# Varying a minibinder against an HPA2-like acetyltransferase

The target is a histone acetyltransferase HPA2-like acetyltransferase from Bacilli.

Target sequence: MMIKPLETKSEILGKAYVHWKSWQEAYADLLPQEFLKKTYTLESCQDWAVRYPKNILIAVMDDKVVGFACYCSSSQEDLQGAGELYALYVLADYYDQKIGYQLMQAALEKLQSYETVTLWVLEGNARAVAFYEKVGFRFDGVKKTVNLGAERTEYRMIFKQKERENG

Starting binder: MSVPYRLPEEELELIVKYLFEKNGIKTISEKLIKYLIKEINKQDSNFGKAMLFLFQYIKKLRQ

Co-folded model of the target and the binder:
Amino acid sequence: MMIKPLETKSEILGKAYVHWKSWQEAYADLLPQEFLKKTYTLESCQDWAVRYPKNILIAVMDDKVVGFACYCSSSQEDLQGAGELYALYVLADYYDQKIGYQLMQAALEKLQSYETVTLWVLEGNARAVAFYEKVGFRFDGVKKTVNLGAERTEYRMIFKQKERENG
Amino acid sequence: MSVPYRLPEEELELIVKYLFEKNGIKTISEKLIKYLIKEINKQDSNFGKAMLFLFQYIKKLRQ
């Protein structure tokens, strides 16, 4: 298993599949089937991945993209100079192989110039919360309302880079 | 410094027009386009959330 930056056309198409499949799996019971089937199509994910391939790390097993992570600088005004992890997906068949943890560690390394890294987690996503807490993220008390099939709440979590094993 | 992960405004305008056309709405005012872009940008406007917002908005218009 290898973690690397997104580079080739084959890898871009593989990331698009993971992106598309993850939404199908994660939101099957939350979002309208018309949206998932007719609007959020594999083709739309491919078009997006071709247009915006930067700041993406992929996990590759047996020449197959099985996960990805997206990172950036944060645009949140109350967190001046923070980095952000805004996507982390692993195909369901690969959950038990620590791929998410390795993607997270690689993303945090890419963000190492930021003292603080942030992410948002959907209310009720206990699996993700447990994973992020194990990595070292903690809730900071900030939340926002998002529209994901209905009005839903996301909570912000923060990781302090000085609390890493970097040293 | 990394650039924030946001859809550029011109990309959002194209997506708005495309989804409205796919739903049989061929004409959309510039005022409405700007309103929709503003609403999308109030959240973390990743690709999936922008697509979902527009899908839901258009569904409401068709009722």

All structures and changes in binding described here are predictions, not measurements.

Round 1. What do Tyr5Phe, in the binder's opening loop, and Phe55Ile, in helix 3, do to the starting design? Result: The variant ranks lower, so the start remains the template, the best design so far and the basis for the next round. One replacement removes a hydroxyl and the other an aromatic ring, but neither design can be placed reliably on the target, so contacts offer no explanation.

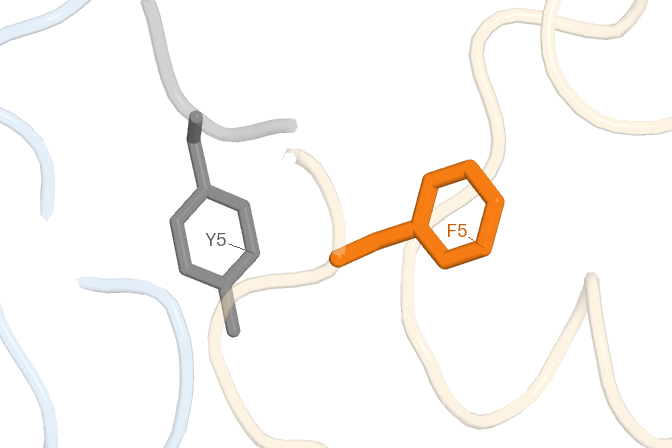
Tyr5Phe, with the old side chain gray and the new one orange; target residues, blue in close-ups, are too distant to be drawn here. In every panel, a dashed line is a polar contact in that particular model; some don't hold up in repeat predictions, and the text doesn't count them.

Round 2. How does the binder fare with Glu11Lys and Leu14Asp in helix 1? Result: Computed binding goes up, and this becomes the template. A definite pose emerges, with binder Lys11 against target Trp48 and Tyr52. Binder Asp14 forms a salt bridge with target Arg51 and a hydrogen bond to Tyr52. A leucine side chain can make neither, which may explain the gain, though the replacements are not tested separately.

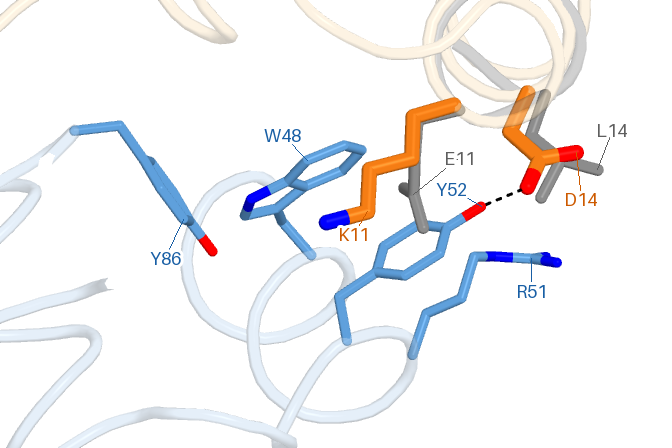
Glu11Lys and Leu14Asp, with target Trp48, Arg51, Tyr52 and Tyr86.

Round 3. What happens when Tyr5Phe is paired with Tyr18Val in helix 1? Result: The variant ranks far lower and is dropped. In the template, binder Tyr5 rests on target Tyr86, while binder Tyr18 lies along target Ser44 and Asp47, hydrogen-bonding to the latter. The variant has no dependable pose. Valine lacks both tyrosine's reach and its hydroxyl, a plausible part of the cost.

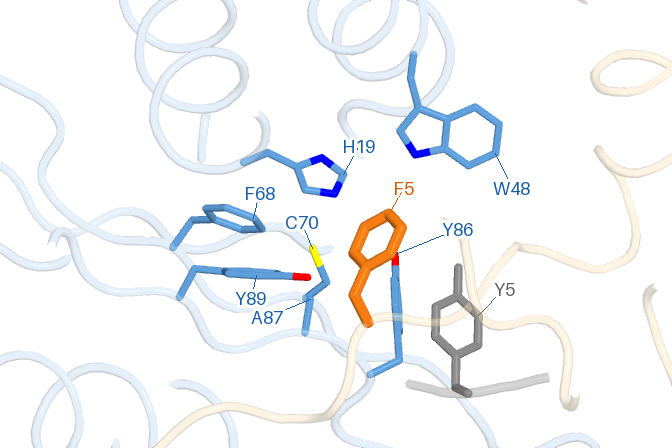
Tyr5Phe, shown among target residues including His19, Tyr86 and Tyr89.

Round 4. What about Tyr5Gln and Arg6Ile, neighbours in the opening loop? Result: The pair is predicted to weaken binding, and the template stays. The binder gives up the ring that meets target Tyr86 and an arginine that grazes target Ser75, and its placement becomes uncertain. Lost aromatic packing may contribute.

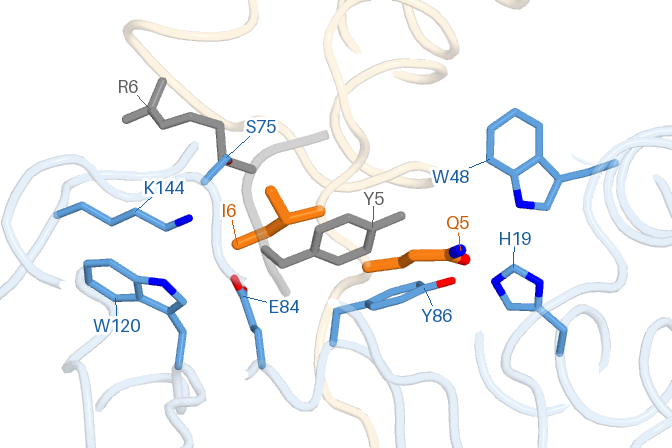
Tyr5Gln and Arg6Ile, with target residues including Ser75, Glu84 and Tyr86.

Round 5. Do Met1Asp, at the binder's tip, and Asp14Glu change the picture? Result: The ranking is about the same, and neither is kept. Binder Glu14 preserves the salt bridge to target Arg51 but not the hydrogen bond to Tyr52, and Asp1 lacks methionine's contact with target Tyr132. The pose shifts, separating binder Tyr5 from target Tyr86. New contacts may compensate: binder Pro4 meets target Asn55, and binder Arg6 pairs with target Glu84.

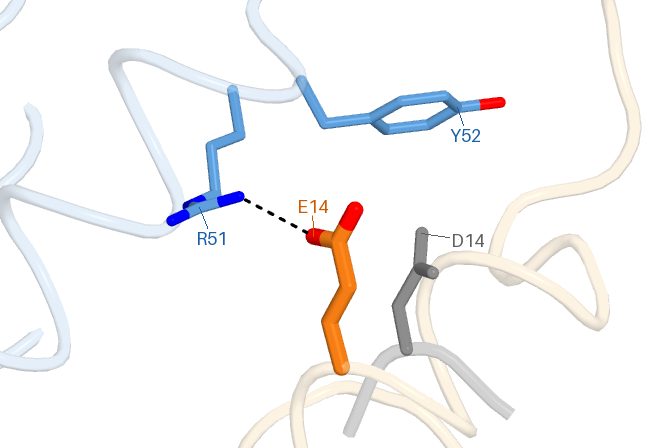
Asp14Glu beside target Arg51 and Tyr52.

Round 6. What follows from Tyr18Ala together with Lys59Arg in helix 3? Result: This is expected to be a much weaker binder and is set aside. No reliable pose is found. Arginine retains the charge that binder Lys59 uses to pair with target Glu34, whereas alanine removes the ring and hydroxyl that meet target Ser44 and Asp47. Taken with round 3, this casts suspicion on the loss of Tyr18.

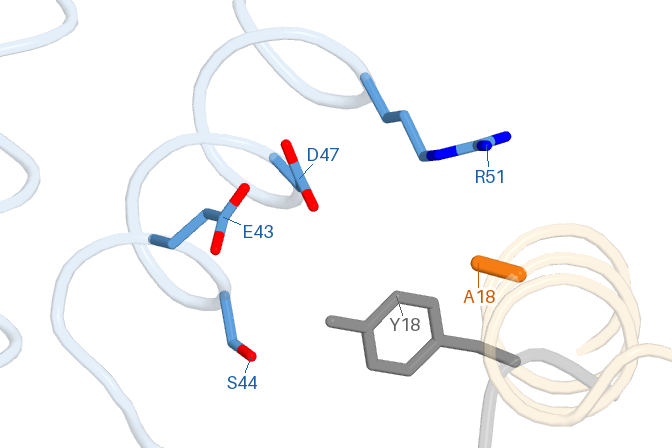
Tyr18Ala, with target Glu43, Ser44, Asp47 and Arg51.

Round 7. How do Leu7Ala, in the opening loop, and Asp44Leu, in the loop before helix 3, compare with the template? Result: The variant underperforms in silico and is discarded. In the template, binder Leu7 leans on target Trp48, while binder Asp44 has no lasting partner. Alanine would cover less of the tryptophan, but the variant's pose is too uncertain to confirm that reading.

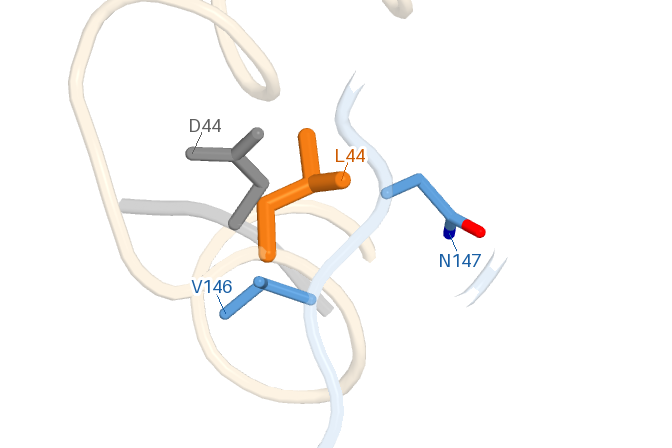
Asp44Leu near target Val146 and Asn147.

Round 8. What is the effect of Gly48Val and Lys49Tyr in helix 3? Result: Computed binding goes down, leaving the template unchanged. Binder Val48 presses against target Trp23 and Tyr40, which glycine only skims. Binder Tyr49 adds contact with target Val146 but trades the salt bridge to target Glu154 for a hydrogen bond. Farther away, binder Asp14 loses its salt bridge to target Arg51, suggesting that added bulk disturbs the wider fit.

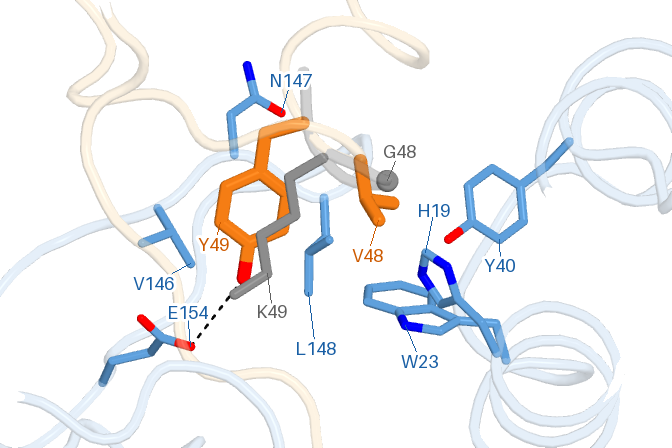
Gly48Val and Lys49Tyr, with target residues including Trp23, Tyr40, Leu148 and Glu154.

Round 9. Where do Ile15Val, in helix 1, and Phe55Asn leave the design? Result: It ranks far lower, and neither replacement carries forward. In the template, binder Ile15 touches target Trp48, and binder Phe55 covers target Pro32, Glu34, Phe35 and Thr39. The variant cannot be placed with confidence, but a small polar amide is probably a poor substitute for a ring on that partly hydrophobic patch.

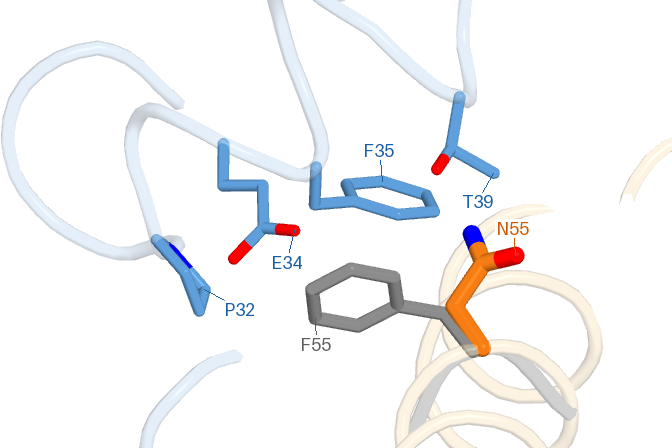
Phe55Asn, with target Pro32, Glu34, Phe35 and Thr39.

Round 10. What comes of Lys11Gln with Phe47Leu in helix 3? Result: Predicted binding is essentially unchanged, so the template stands. Binder Gln11 still lies against target Trp48 and Tyr52. Binder Leu47 keeps target Trp48 but lets go of Tyr40, Ser44 and Cys45. The salt bridge to target Arg51 also goes, while a new hydrogen bond from binder Tyr18 to target Ser44 may offset these losses.

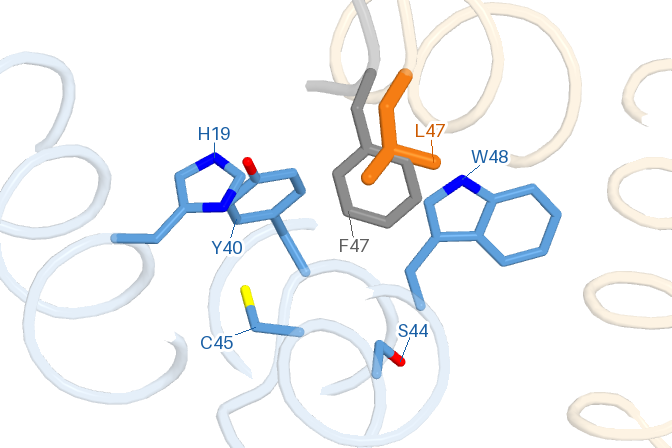
Phe47Leu among target His19, Tyr40, Ser44, Cys45 and Trp48.

Round 11. How does Phe55Asn behave alongside the loop replacement Ile28Val? Result: The combination is predicted to weaken binding and is not adopted. Its pose is unresolved. Binder Ile28 makes no consistent target contact in the template, so losing the Phe55 ring is the likelier cause, although an effect on the binder's own fold remains possible.

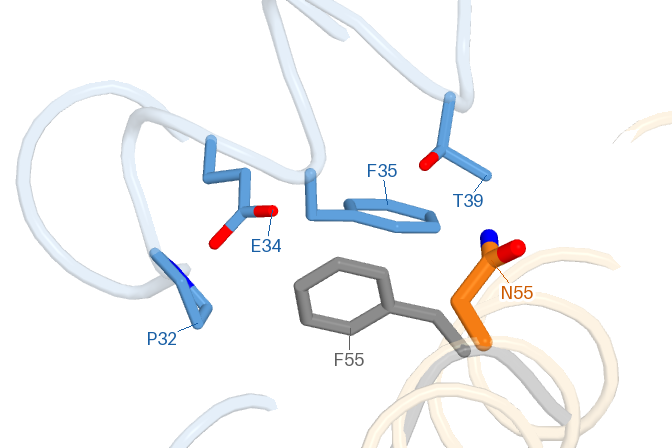
Phe55Asn, shown beside target Pro32, Glu34, Phe35 and Thr39.

Round 12. What do Asp44Asn and Lys49Ala do together? Result: The variant ranks far higher and becomes the template. Binder Asn44 settles against target Trp120 and Lys144 and hydrogen-bonds to Glu154, a carboxylate that would tend to repel aspartate. Binder Ala49 gives up lysine's salt bridge to that glutamate and only brushes target Val146, Asn147 and Leu148. The pose shifts: binder Val3 gains a backbone-to-backbone hydrogen bond with target Leu88, and binder Ser2 bonds through its backbone to target Tyr132. Removing a charge and trimming bulk may jointly allow this seating.

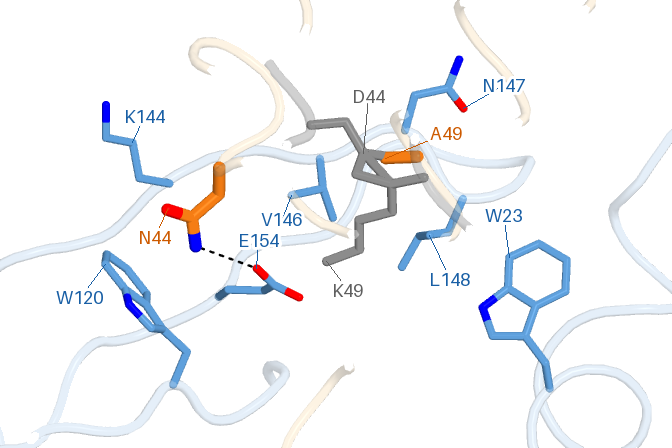
Asp44Asn and Lys49Ala, with target residues including Trp120, Lys144, Leu148 and Glu154.

Round 13. What happens with Lys11Glu, which restores the starting residue, and Asn41Lys in helix 2? Result: The pair is predicted to strengthen binding, and both enter the template. Binder Glu11 keeps contact with target Trp48 and Tyr52 and adds a hydrogen bond to the tryptophan, whose ring NH suits an acceptor. Binder Lys41 just reaches target Lys144, where asparagine had no stable contact. Binder Tyr18 gains target Trp48, while binder Tyr5 loses target Lys15, Phe68 and Cys70. The closer engagement of Trp48 may account for the gain.

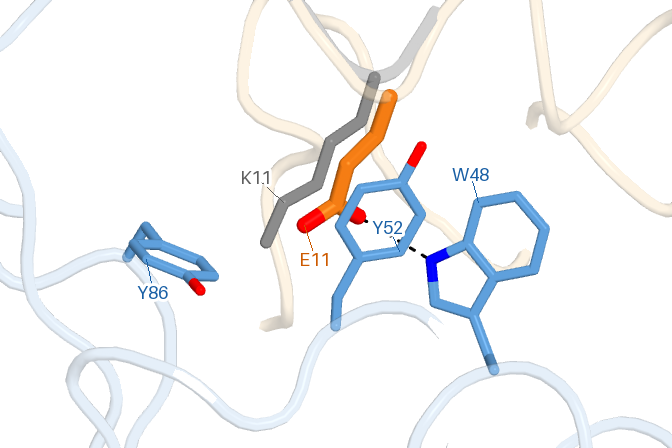
Lys11Glu, with target Trp48, Tyr52 and Tyr86.

Round 14. How does the design respond to Pro8Thr, just before helix 1, and Lys41Asp? Result: It underperforms in silico, and the template is retained. Binder position 8 still meets target Tyr86, and position 41 still grazes target Lys144. Binder Tyr5 leaves target Tyr86 for Lys15 and Phe68. These contacts give no clear explanation, though proline's rigidity may help hold the loop.

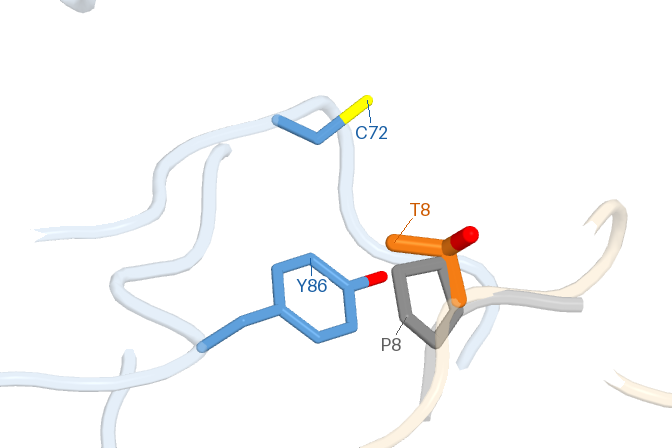
Pro8Thr beside target Cys72 and Tyr86.

Round 15. What do Glu11Gln and Phe47Leu bring to this template? Result: Computed binding holds about level, and neither is taken up. Binder Gln11 preserves the hydrogen bond to target Trp48, so that bond does not appear to need a charge. Binder Leu47 loses Trp48 and only skims target His19 and Tyr40, while binder Tyr5 gains a hydrogen bond to Trp48 and Met1 reaches target Tyr95.

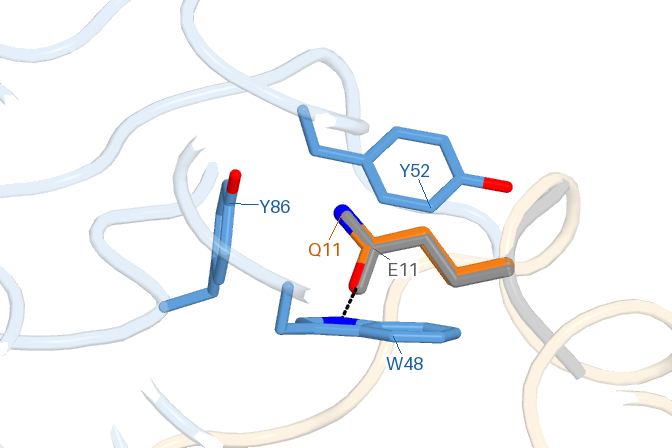
Glu11Gln, with target Trp48, Tyr52 and Tyr86.

Round 16. What about Asp14Glu and Ile15Val, side by side in helix 1? Result: The variant ranks roughly alongside the template, which stays. The longer binder Glu14 exchanges a hydrogen bond to target Tyr52 for a salt bridge with Arg51, apparently an even trade. Binder Val15 still touches target Trp48, and its tolerance here points further toward Phe55Asn as the trouble in round 9.

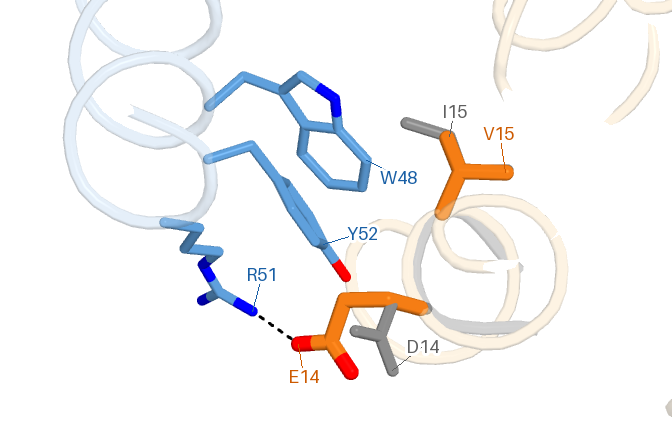
Asp14Glu and Ile15Val, with target Trp48, Arg51 and Tyr52.

Round 17. How do Leu19Gln, in helix 1, and Asn44Trp fare? Result: The variant is expected to be a weaker binder and is left behind. Binder Trp44 rests on target Asn147, abandoning Trp120, Lys144 and the hydrogen bond to Glu154. Binder Gln19 makes only glancing contact with target Thr39, where leucine sits snugly. New hydrogen bonds from binder Gln43 and Ser45 seem insufficient to compensate.

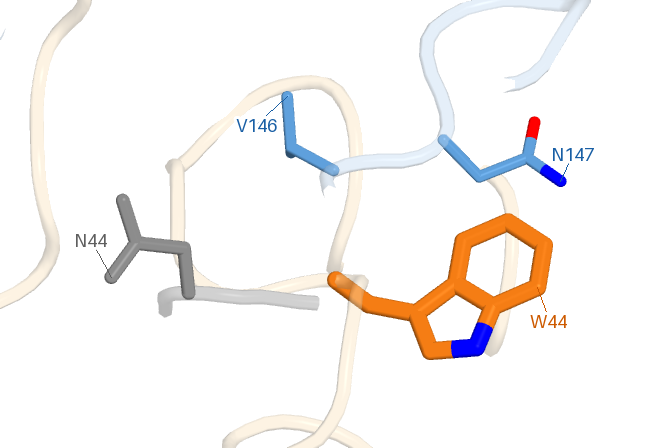
Asn44Trp near target Val146 and Asn147.

Round 18. What is the effect of Glu9Gln, in helix 1, with Asn44Glu? Result: Computed binding goes down sharply, and the template stands. Binder position 9 brushes target Ser75 either way. Binder Glu44 keeps target Lys144 but loses Trp120 and the hydrogen bond to Glu154, and binder Arg6 also leaves Trp120. The likely problem is a negative side chain that cannot donate a hydrogen bond to the target's glutamate.

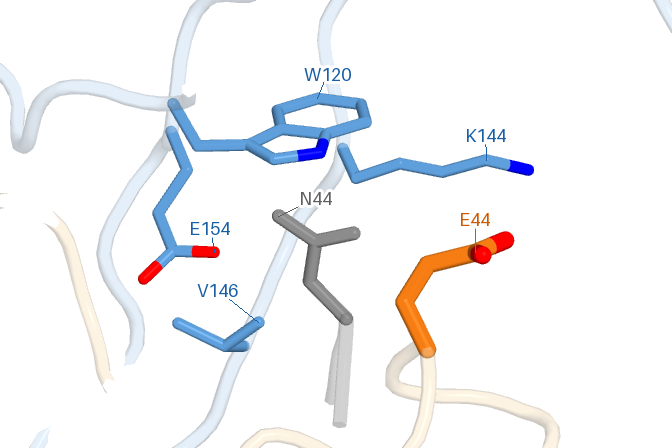
Asn44Glu, with target Trp120, Lys144, Val146 and Glu154.

The best design overall comes from round 13. It ranks far higher than the start, has a confidently predicted interface, and carries Leu14Asp, Asn41Lys, Asp44Asn and Lys49Ala.

Final binder: MSVPYRLPEEELEDIVKYLFEKNGIKTISEKLIKYLIKEIKKQNSNFGAAMLFLFQYIKKLRQ

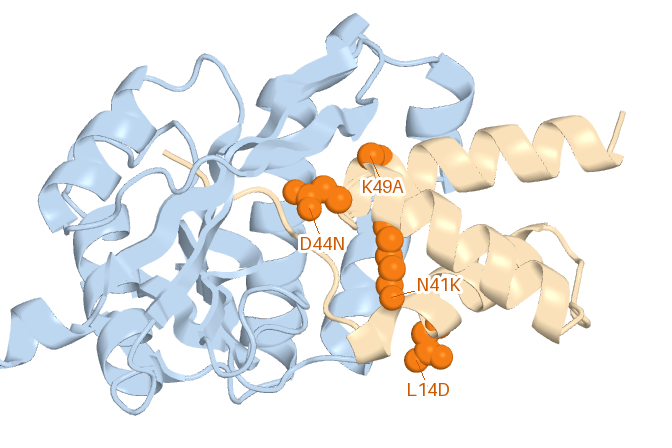
The final complex, with the target pale blue, the binder pale orange and side chains that differ from the start as orange spheres.

What does this target want from a binder? Every round pairs two replacements, so the preferences at single positions are inferences. The predictions favor a compact, neutral hydrogen-bond donor at binder position 44, where asparagine faces target Glu154, together with a small residue such as alanine at 49. Variants with acidic or bulky hydrophobic side chains at 44, or added bulk at 48 and 49, rank lower.

Along helix 1, the predictions favor surrounding target Trp48 and Tyr52 with glutamate or glutamine at binder position 11, either acidic residue at 14, and isoleucine or valine at 15. Binder Tyr18 supplies a ring and hydrogen bonds for target Ser44 and Asp47, and both variants that shrink it rank far lower. In helix 3, binder Met51, Leu52 and Phe55 form a hydrophobic cover over target Phe35, while binder Lys59 pairs with target Glu34. Leucine appears tolerated at binder position 47, but position 55 is best left aromatic.

Finally, the predictions favor preserving the opening loop. Binder Val3 and Arg6 make backbone hydrogen bonds with target Leu88 and Tyr86, and Arg6 adds a salt bridge to target Glu84. Binder Tyr5, Leu7 and Pro8 provide hydrophobic contact with target Tyr86 or Trp48, and every variant that replaces one of these three ranks below its template.